# Side-chain swaps in an antibody Fv designed against a bacterial sterol-binding protein

The target is a bacterial sterol-binding protein, or possibly one domain of it: MATNPSDFFAAKAEQLQGASGALDGINATYQFNLSGDDGGNWVIQLSDENKEVREGEEEDAQCVISMTAEDFMAMIGGSLNPQMAFMTGKLRVKGDMGLALKLQSVLA

The starting Fv, numbered sequentially along each chain: VH: EVKLEESGGGLVQPGGSMKLSCVASGFTFGNYAMNWVRQSPEKGLEWVAEIGTKSNNYGTHYAESVKGRFTISRDDSKSSVYLQMNNLRPEDTGIYYCTRKQFTFFLYWGQGTLVTVSA VL: DIVLTQSPASLAVSLGQRATISCRASESLDGPLSTALNWFQQKPGQPPKLLIYSASTLNSGVPARFSGSGSGTDFSLNIHPMEEDDIAMYFCQQDFTLPLTFGGGTKLEIK

Co-folded model of the target and the binder:
Amino acid sequence: MATNPSDFFAAKAEQLQGASGALDGINATYQFNLSGDDGGNWVIQLSDENKEVREGEEEDAQCVISMTAEDFMAMIGGSLNPQMAFMTGKLRVKGDMGLALKLQSVLA
Amino acid sequence: EVKLEESGGGLVQPGGSMKLSCVASGFTFGNYAMNWVRQSPEKGLEWVAEIGTKSNNYGTHYAESVKGRFTISRDDSKSSVYLQMNNLRPEDTGIYYCTRKQFTFFLYWGQGTLVTVSA
Amino acid sequence: DIVLTQSPASLAVSLGQRATISCRASESLDGPLSTALNWFQQKPGQPPKLLIYSASTLNSGVPARFSGSGSGTDFSLNIHPMEEDDIAMYFCQQDFTLPLTFGGGTKLEIK
Repeated sequence: MATNPSDFFAAKAEQLQGASGALDGINATYQFNLSGDDGGNWVIQLSDENKEVREGEEEDAQCVISMTAEDFMAMIGGSLNPQMAFMTGKLRVKGDMGLALKLQSVLA
Repeated sequence: EVKLEESGGGLVQPGGSMKLSCVASGFTFGNYAMNWVRQSPEKGLEWVAEIGTKSNNYGTHYAESVKGRFTISRDDSKSSVYLQMNNLRPEDTGIYYCTRKQFTFFLYWGQGTLVTVSA
Repeated sequence: DIVLTQSPASLAVSLGQRATISCRASESLDGPLSTALNWFQQKPGQPPKLLIYSASTLNSGVPARFSGSGSGTDFSLNIHPMEEDDIAMYFCQQDFTLPLTFGGGTKLEIK
């Protein structure tokens, strides 16, 4: 699907313009801070009325995910297990851990 | 549209060998771990093998029941994953599915190819 | 290996009623970022189709009459209201650790 984080988030933005029942009931803002080559910062803002993906930073994000761009793409592609990434420090979470539990639905 | 298409199944005698292929399209193949899962009436659904991507040095994992006899491989330039099956046993009989994970889930499955190991 | 035990093995439910299928794991499936239990539907001659992942999250395109619940070792798939299209085999599956394992399946029929 996507070869780098920029392409991934662009495709996610397009996907969210379609109906997605899996994300109904999530009212939260996720910040993704991806370091290294092809890195960047992206925000996914979710409500029942609006589902938006944008490049940048949101100081009020309730869940902030930090990892390398390389590890992010490996996680999406199934070669890096999210639980292991978290336990080994490759994926760091700031903020609401309850929202982190929904990360796979948000990114799927 | 993501598509996975298995081939190479058929009838083989115990002790024989067979190679399954799965051709993928509709996604960037090299970015996804690929898996084989088999199904039989006796054992139900059974994960068989996984091969990772370049990012984890194409790491492989096998179910204990097939370790040493089966080899999973991939050719990213052909968008294909393979399962070489050696020293086949009757209990290896089943439908073999090629699957692609999204994160940890088997989101996309092929139609399956039947392998029958019988005298 | 984590063993998944489904019950019942077979279930008949009247149209419009609730079908409930249980899955019990031999070890907890709760991880720091998800509960690693998935549900699949399989109709004759077709591959399994993902219905629910992370115990309770509906996969895209799955009707809202399907729901999943549970944590730890005890999980349920609910179908309400039951429709003819729901006649199928149902499997739970854990993706907590290798080897990935499946439940034995539950055959769901119309009463």

Every structure and binding outcome here comes from prediction, and none has been measured.

## Heavy-chain S55I

Introduce heavy-chain S55I and what you get is no real shift in predicted binding. The serine, in CDR-H2, hydrogen bonds to target S79. Isoleucine has no hydroxyl for that bond and rests against target E70 and A74 instead. It looks like an even trade of polar contact for packing, and the starting design remains the baseline.

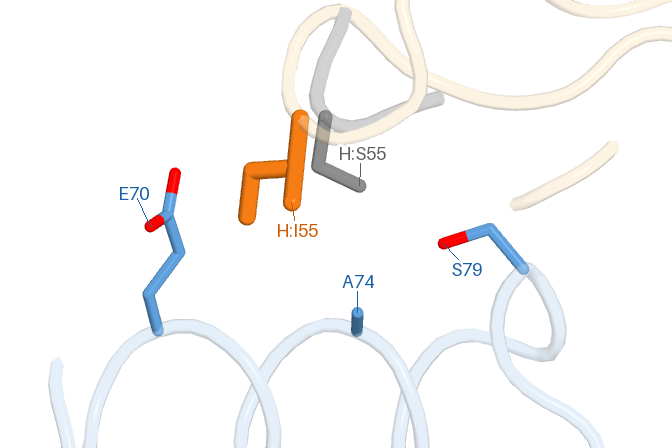
Heavy-chain S55I near target E70, A74 and S79, with the old side chain gray, the new one orange and target residues blue. These views use one predicted model apiece and draw its polar contacts as dashes; some don't hold up in repeat predictions, and the text doesn't count them.

## Heavy-chain T104W

Heavy-chain T104W seems to diminish predicted affinity. The threonine sits in CDR-H3, against target P82. With tryptophan there, the complex cannot be modelled reliably, so there are no new contacts to interpret. A plausible guess is that the indole is too big for a space that suits threonine. T104 stays.

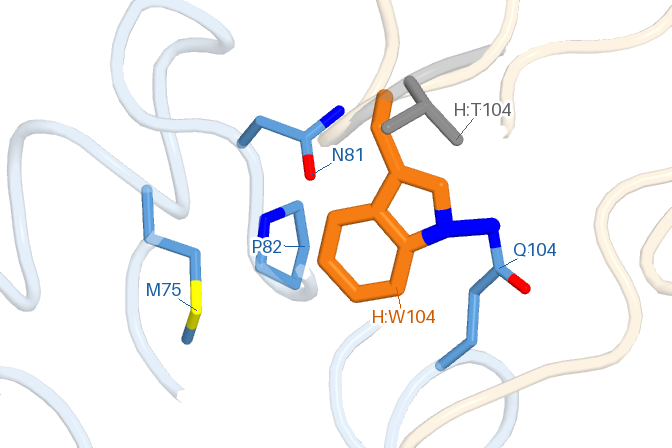
Heavy-chain T104W with target M75, N81, P82 and Q104.

## Heavy-chain K101Q

Predicted affinity following heavy-chain K101Q turns out essentially unchanged. This CDR-H3 lysine only grazes target G77 and G78, whereas glutamine lies against G78 and hydrogen bonds to its backbone. Nearby, heavy-chain T53 gains a backbone hydrogen bond to target S79, while heavy-chain S55 loses its bond to that residue. The reshuffle brings no apparent net benefit, so the lysine is kept.

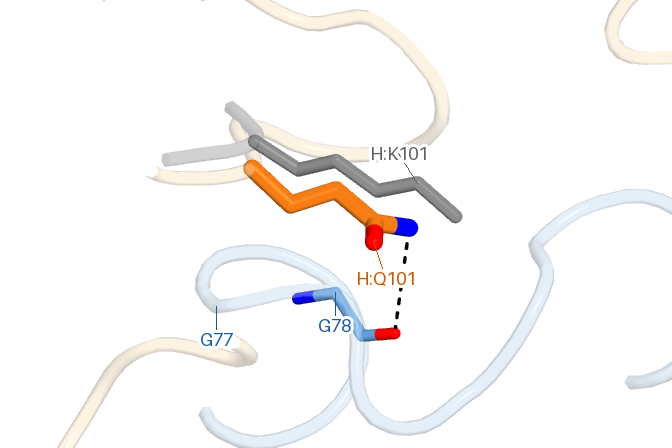
Heavy-chain K101Q beside target G77 and G78.

## Light-chain G31T

The light-chain G31T variant, set against the baseline, is predicted to be an equivalent binder. The CDR-L1 glycine hardly reaches target Q83 and L101, and threonine supplies a side chain that leans on Q83. Its neighbors give ground, though: light-chain P32 stops touching Q83, and light-chain L33 loses its backbone hydrogen bond to it. Gain and loss probably cancel, and the swap is dropped.

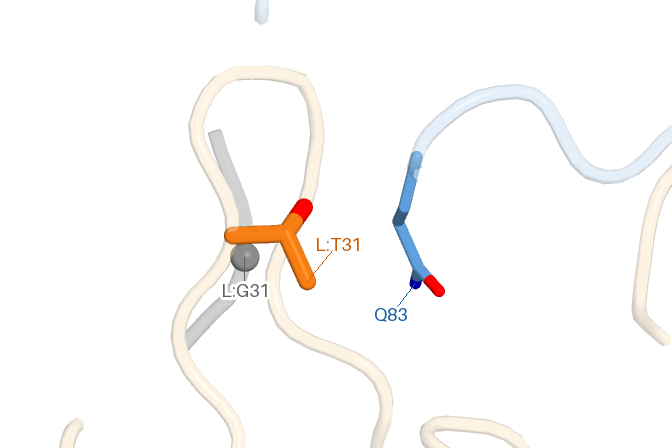
Light-chain G31T next to target Q83.

## Heavy-chain N56P

Note that heavy-chain N56P is expected to leave the complex about as stable as before. The CDR-H2 asparagine just brushes target S79, and proline makes no consistent contact at all. Next door, heavy-chain S55 moves its hydrogen bond from target S79 to E70. This stretch of loop appears to accept a restricted backbone without profiting from it. The baseline is unchanged.

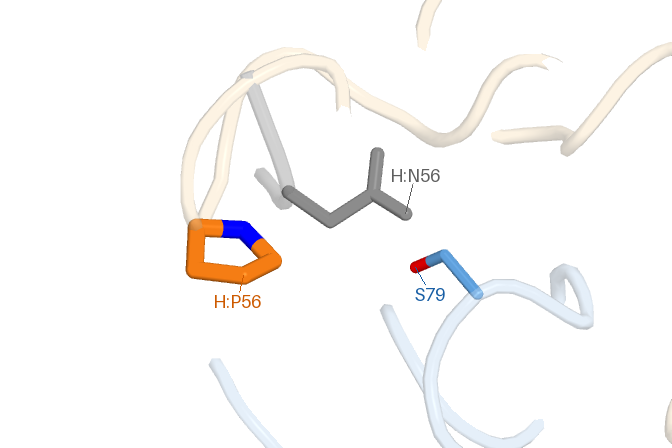
Heavy-chain N56P near target S79.

## Heavy-chain T28S

Introduce heavy-chain T28S and the modelled binding stays about where it was. Threonine in CDR-H1 touches target T3, while serine, a methyl group smaller, touches target M1. Both partners lie in the target's N-terminal loop, where one light contact may be as good as another. The threonine is retained.

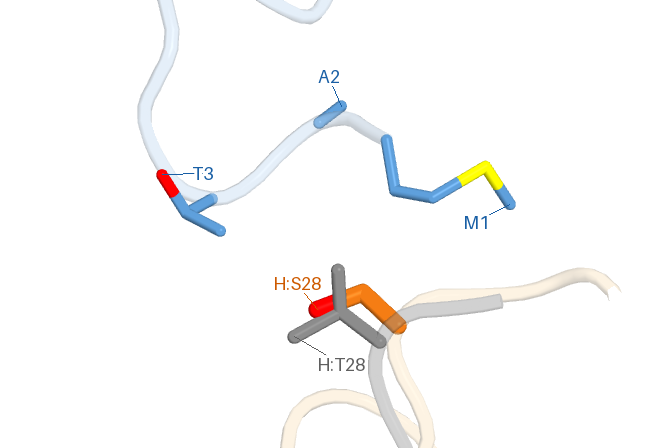
Heavy-chain T28S with target M1, A2 and T3.

## Light-chain L33V

Light-chain L33V seems to enhance predicted affinity. The CDR-L1 leucine sits among target P82, F86, L91 and A100, with its backbone hydrogen bonded to target Q83. Valine keeps P82, reaches target L103 and forms a backbone-to-backbone hydrogen bond with target Q104.

The change spreads beyond the loop. Heavy-chain F105 now meets target A108 and light-chain F96 meets target Q83, although hydrogen bonds from heavy-chain S55 to target S79 and from light-chain S34 to target Q83 disappear. My reading is that a shorter side chain, still hydrophobic, lets the loop settle better against this nonpolar patch and brings other residues into reach. This variant becomes the baseline.

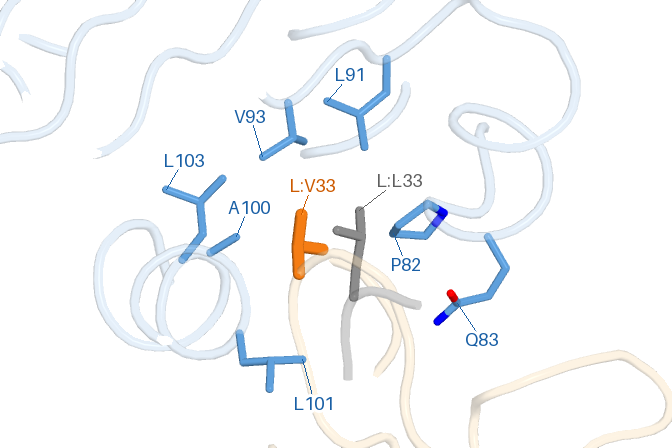
Light-chain L33V among target P82, Q83, L91, V93, A100, L101 and L103.

## Heavy-chain G52Y

Computed affinity following heavy-chain G52Y turns out higher. Glycine at this CDR-H2 position makes only glancing contact with target S79, and tyrosine lays a large side chain against it. Heavy-chain T53 also gains a backbone hydrogen bond to S79, while heavy-chain A33 gives up its contact there.

That T53 bond also appeared with heavy-chain K101Q, without a predicted gain, so the likelier explanation is the ring covering target surface that glycine left open. G52Y joins light-chain L33V in the baseline.

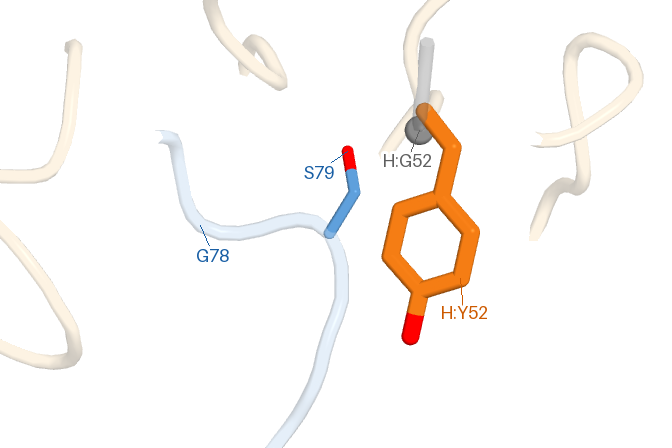
Heavy-chain G52Y beside target G78 and S79.

## Heavy-chain T28I

Set against the baseline, the heavy-chain T28I variant is modelled as a comparable binder. By now the threonine only skims target M1, and isoleucine makes fuller contact with it. Heavy-chain F103 also picks up target P82, and light-chain Y53 picks up target S105. These extra contacts do not explain the flat result, though a chain terminus is often too mobile to reward packing. The swap is not kept.

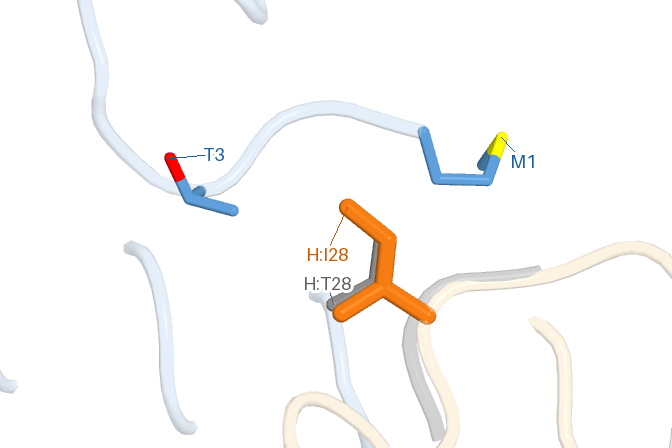
Heavy-chain T28I near target M1 and T3.

## Light-chain F96I

Light-chain F96I is expected to weaken the complex. The CDR-L3 phenylalanine lies against target Q83 while its backbone hydrogen bonds to target N81. Isoleucine manages only a faint touch on N81.

CDR-L1 shifts as well: light-chain V33 and S34 form hydrogen bonds to target Q83, but V33 loses target L103 and its backbone bond with target Q104. That partly undoes the arrangement that came with L33V, suggesting that the ring helps hold it in place. F96 stays.

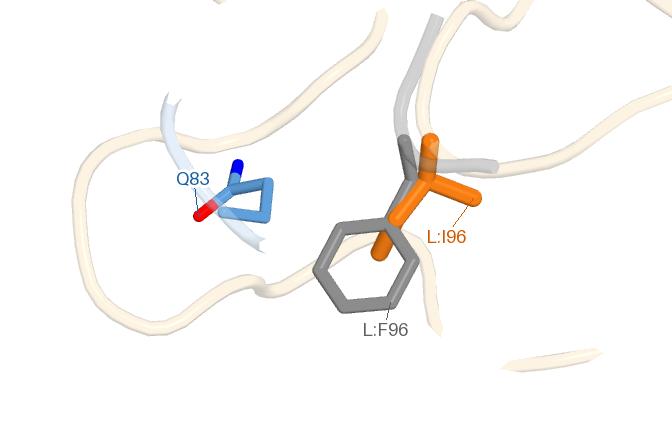
Light-chain F96I next to target Q83.

## Heavy-chain Y32N

Introduce heavy-chain Y32N and what you get is a decline in predicted binding. The CDR-H1 tyrosine rests on target G77, whereas asparagine scarcely reaches G77 or target M1. Glycine leaves its backbone exposed, which suits a flat ring, and a short amide probably cannot cover the same area. The tyrosine remains.

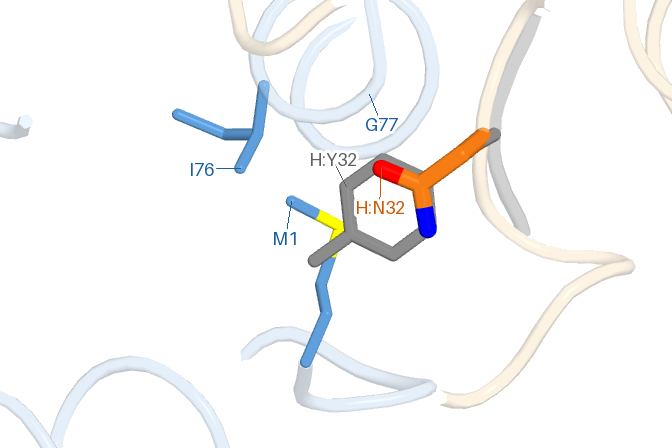
Heavy-chain Y32N with target M1, I76 and G77.

## Heavy-chain Y32K

Heavy-chain Y32K also seems to reduce modelled affinity. Lysine has the length that asparagine lacks, yet it too turns the tyrosine's contact with target G77 into a marginal one. Taken together, these swaps suggest that the position needs a broad, rigid face more than it needs reach or polarity. The baseline keeps Y32.

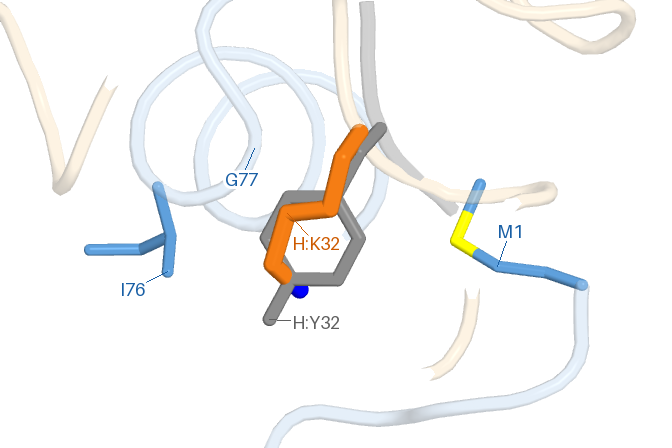
Heavy-chain Y32K with target M1, I76 and G77.

## Light-chain V33W

Predicted affinity following light-chain V33W turns out far lower. Valine fits against target P82 and L103, with its backbone bonded to that of target Q104. The tryptophan variant yields no trustworthy bound structure, so any explanation is tentative. Still, the predictions put valine above leucine and tryptophan well below valine, as you would expect for a hydrophobic site with little room. V33 is retained.

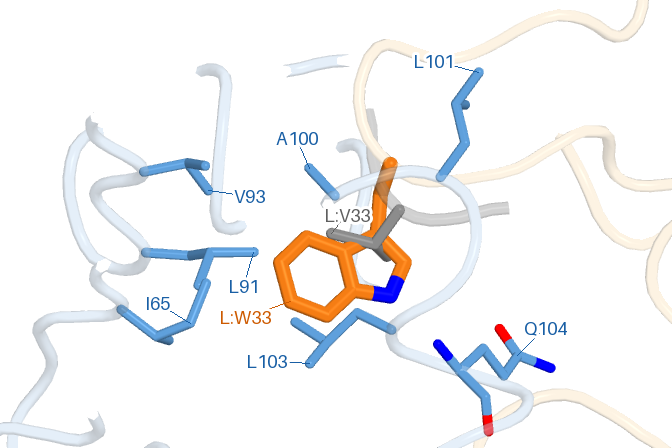
Light-chain V33W laid onto the earlier design's pose, with target I65, L91, V93, A100, L101, L103 and Q104.

## Heavy-chain F103H

The heavy-chain F103H variant, compared with the baseline, is predicted to be a much weaker binder. This CDR-H3 phenylalanine nestles among target M75, I76, Q104, L107 and A108, and shares a backbone hydrogen bond with I76. Histidine keeps that bond, still touches I76, L107 and A108, and even adds a hydrogen bond to the backbone of L107. However, it loses M75 and Q104, and light-chain P32 comes away from target Q83.

A smaller, polar ring probably fills this mostly greasy site less well and pays more to shed its water, which the added hydrogen bond does not repay. F103 stays.

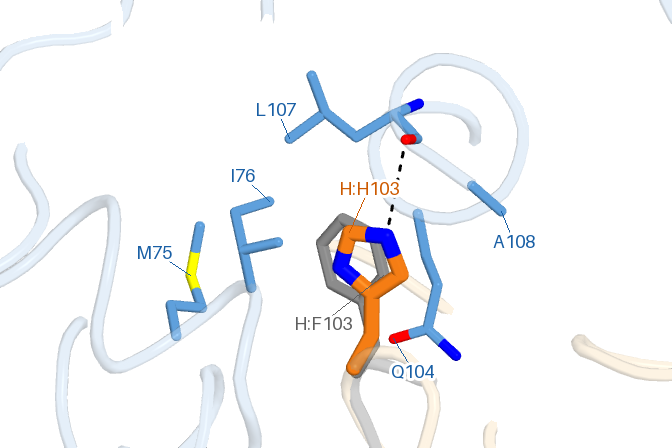
Heavy-chain F103H among target M75, I76, Q104, L107 and A108.

## Light-chain F96V

Note that light-chain F96V is expected to loosen the complex. Like isoleucine, valine gives up the contact with target Q83 and the backbone bond to target N81, leaving only a slight touch on N81.

Light-chain V33 trades target L103 for F86 and L91. In the heavy chain, T104 gains target Q104 as F105 loses it, and F103 loses target A108. Both branched replacements pull V33 off L103, so hydrophobicity alone does not appear to be enough at this position. The phenylalanine is kept.

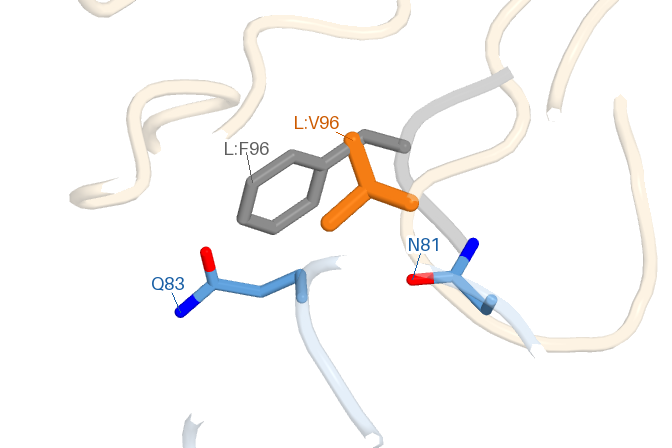
Light-chain F96V beside target N81 and Q83.

## Light-chain P32V

Introduce light-chain P32V and you get an improvement in predicted binding. The CDR-L1 proline lies against target Q83 and F86. Valine preserves the F86 contact and makes a backbone hydrogen bond to Q83. Unlike proline, it has a backbone NH to donate and allows the loop more freedom, and either could account for the gain. P32V is carried into the baseline.

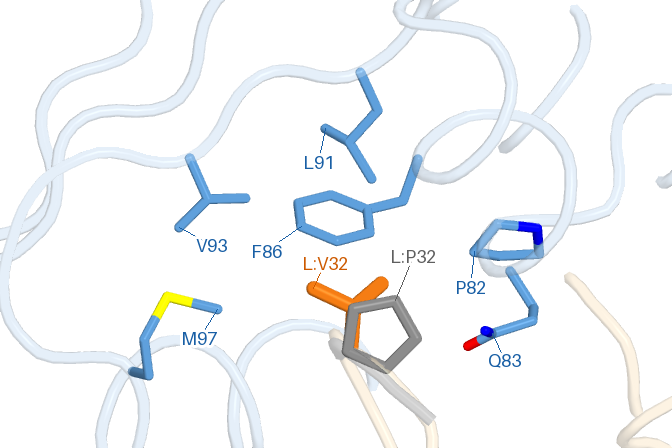
Light-chain P32V with target P82, Q83, F86, L91, V93 and M97.

## Light-chain Y53F

Light-chain Y53F seems to leave predicted affinity intact. This framework tyrosine touches target S105 and A108. Phenylalanine holds on to A108 alone, while heavy-chain Y32 gains a contact with target M1. The hydroxyl appears dispensable, but removing it brings no advantage, so the baseline stands.

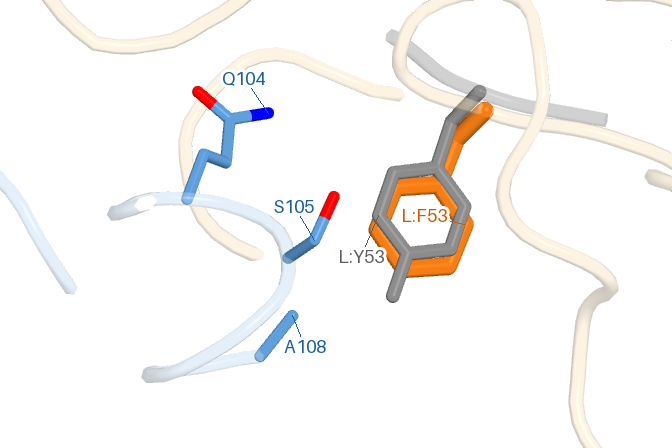
Light-chain Y53F near target Q104, S105 and A108.

## Heavy-chain T28V

Computed affinity following heavy-chain T28V turns out much the same. Replacing the hydroxyl with a methyl group exchanges a weak touch on target M1 for contact with target T3, and light-chain V32 gains target P82. As with serine and isoleucine, the details at the target's N-terminus seem to matter little. T28 stays.

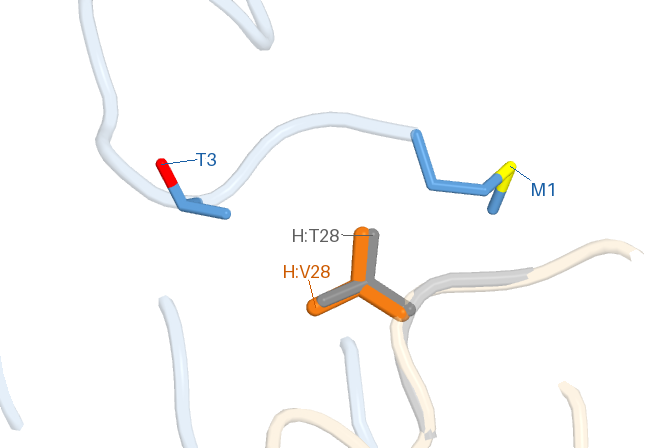
Heavy-chain T28V near target M1 and T3.

## What the predictions favor on this target

The best design combines heavy-chain G52Y with light-chain P32V and L33V. It is predicted to bind far better than the starting Fv, and its interface is modelled with confidence.

Its sequence is: VH: EVKLEESGGGLVQPGGSMKLSCVASGFTFGNYAMNWVRQSPEKGLEWVAEIYTKSNNYGTHYAESVKGRFTISRDDSKSSVYLQMNNLRPEDTGIYYCTRKQFTFFLYWGQGTLVTVSA VL: DIVLTQSPASLAVSLGQRATISCRASESLDGVVSTALNWFQQKPGQPPKLLIYSASTLNSGVPARFSGSGSGTDFSLNIHPMEEDDIAMYFCQQDFTLPLTFGGGTKLEIK

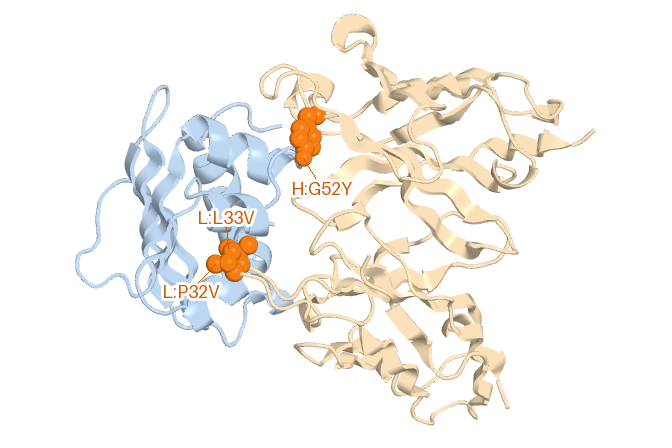
The whole final complex, with the target pale blue, the binder pale orange and the side chains that differ from the start as orange spheres.

The predictions favor aromatic side chains at several anchors. Heavy-chain F103 fills the largely nonpolar site around target M75, I76 and L107. Heavy-chain Y32 and Y52 cover target G77 and S79, and light-chain F96 lies against target Q83. Backbone hydrogen bonds accompany this packing, linking heavy-chain F103 to target I76, heavy-chain A33 to target G77 and light-chain F96 to target N81.

Around target P82, F86 and L103, compact side chains are favored. Valines at light-chain 32 and 33 supply hydrophobic contact while their backbones bond to target Q83 and Q104, and the small heavy-chain T104 fits between target P82 and Q104.

The models argue against tryptophan at light-chain 33 or heavy-chain 104, polar or charged replacements for heavy-chain Y32 and F103, and branched aliphatic replacements for light-chain F96. The swaps tried at heavy-chain 28, 55, 56 and 101 and light-chain 31 and 53 make little predicted difference, even when they add contacts. What this target appears to want is close shape matching, with broad rings at the anchors and small hydrophobic residues where space is tight.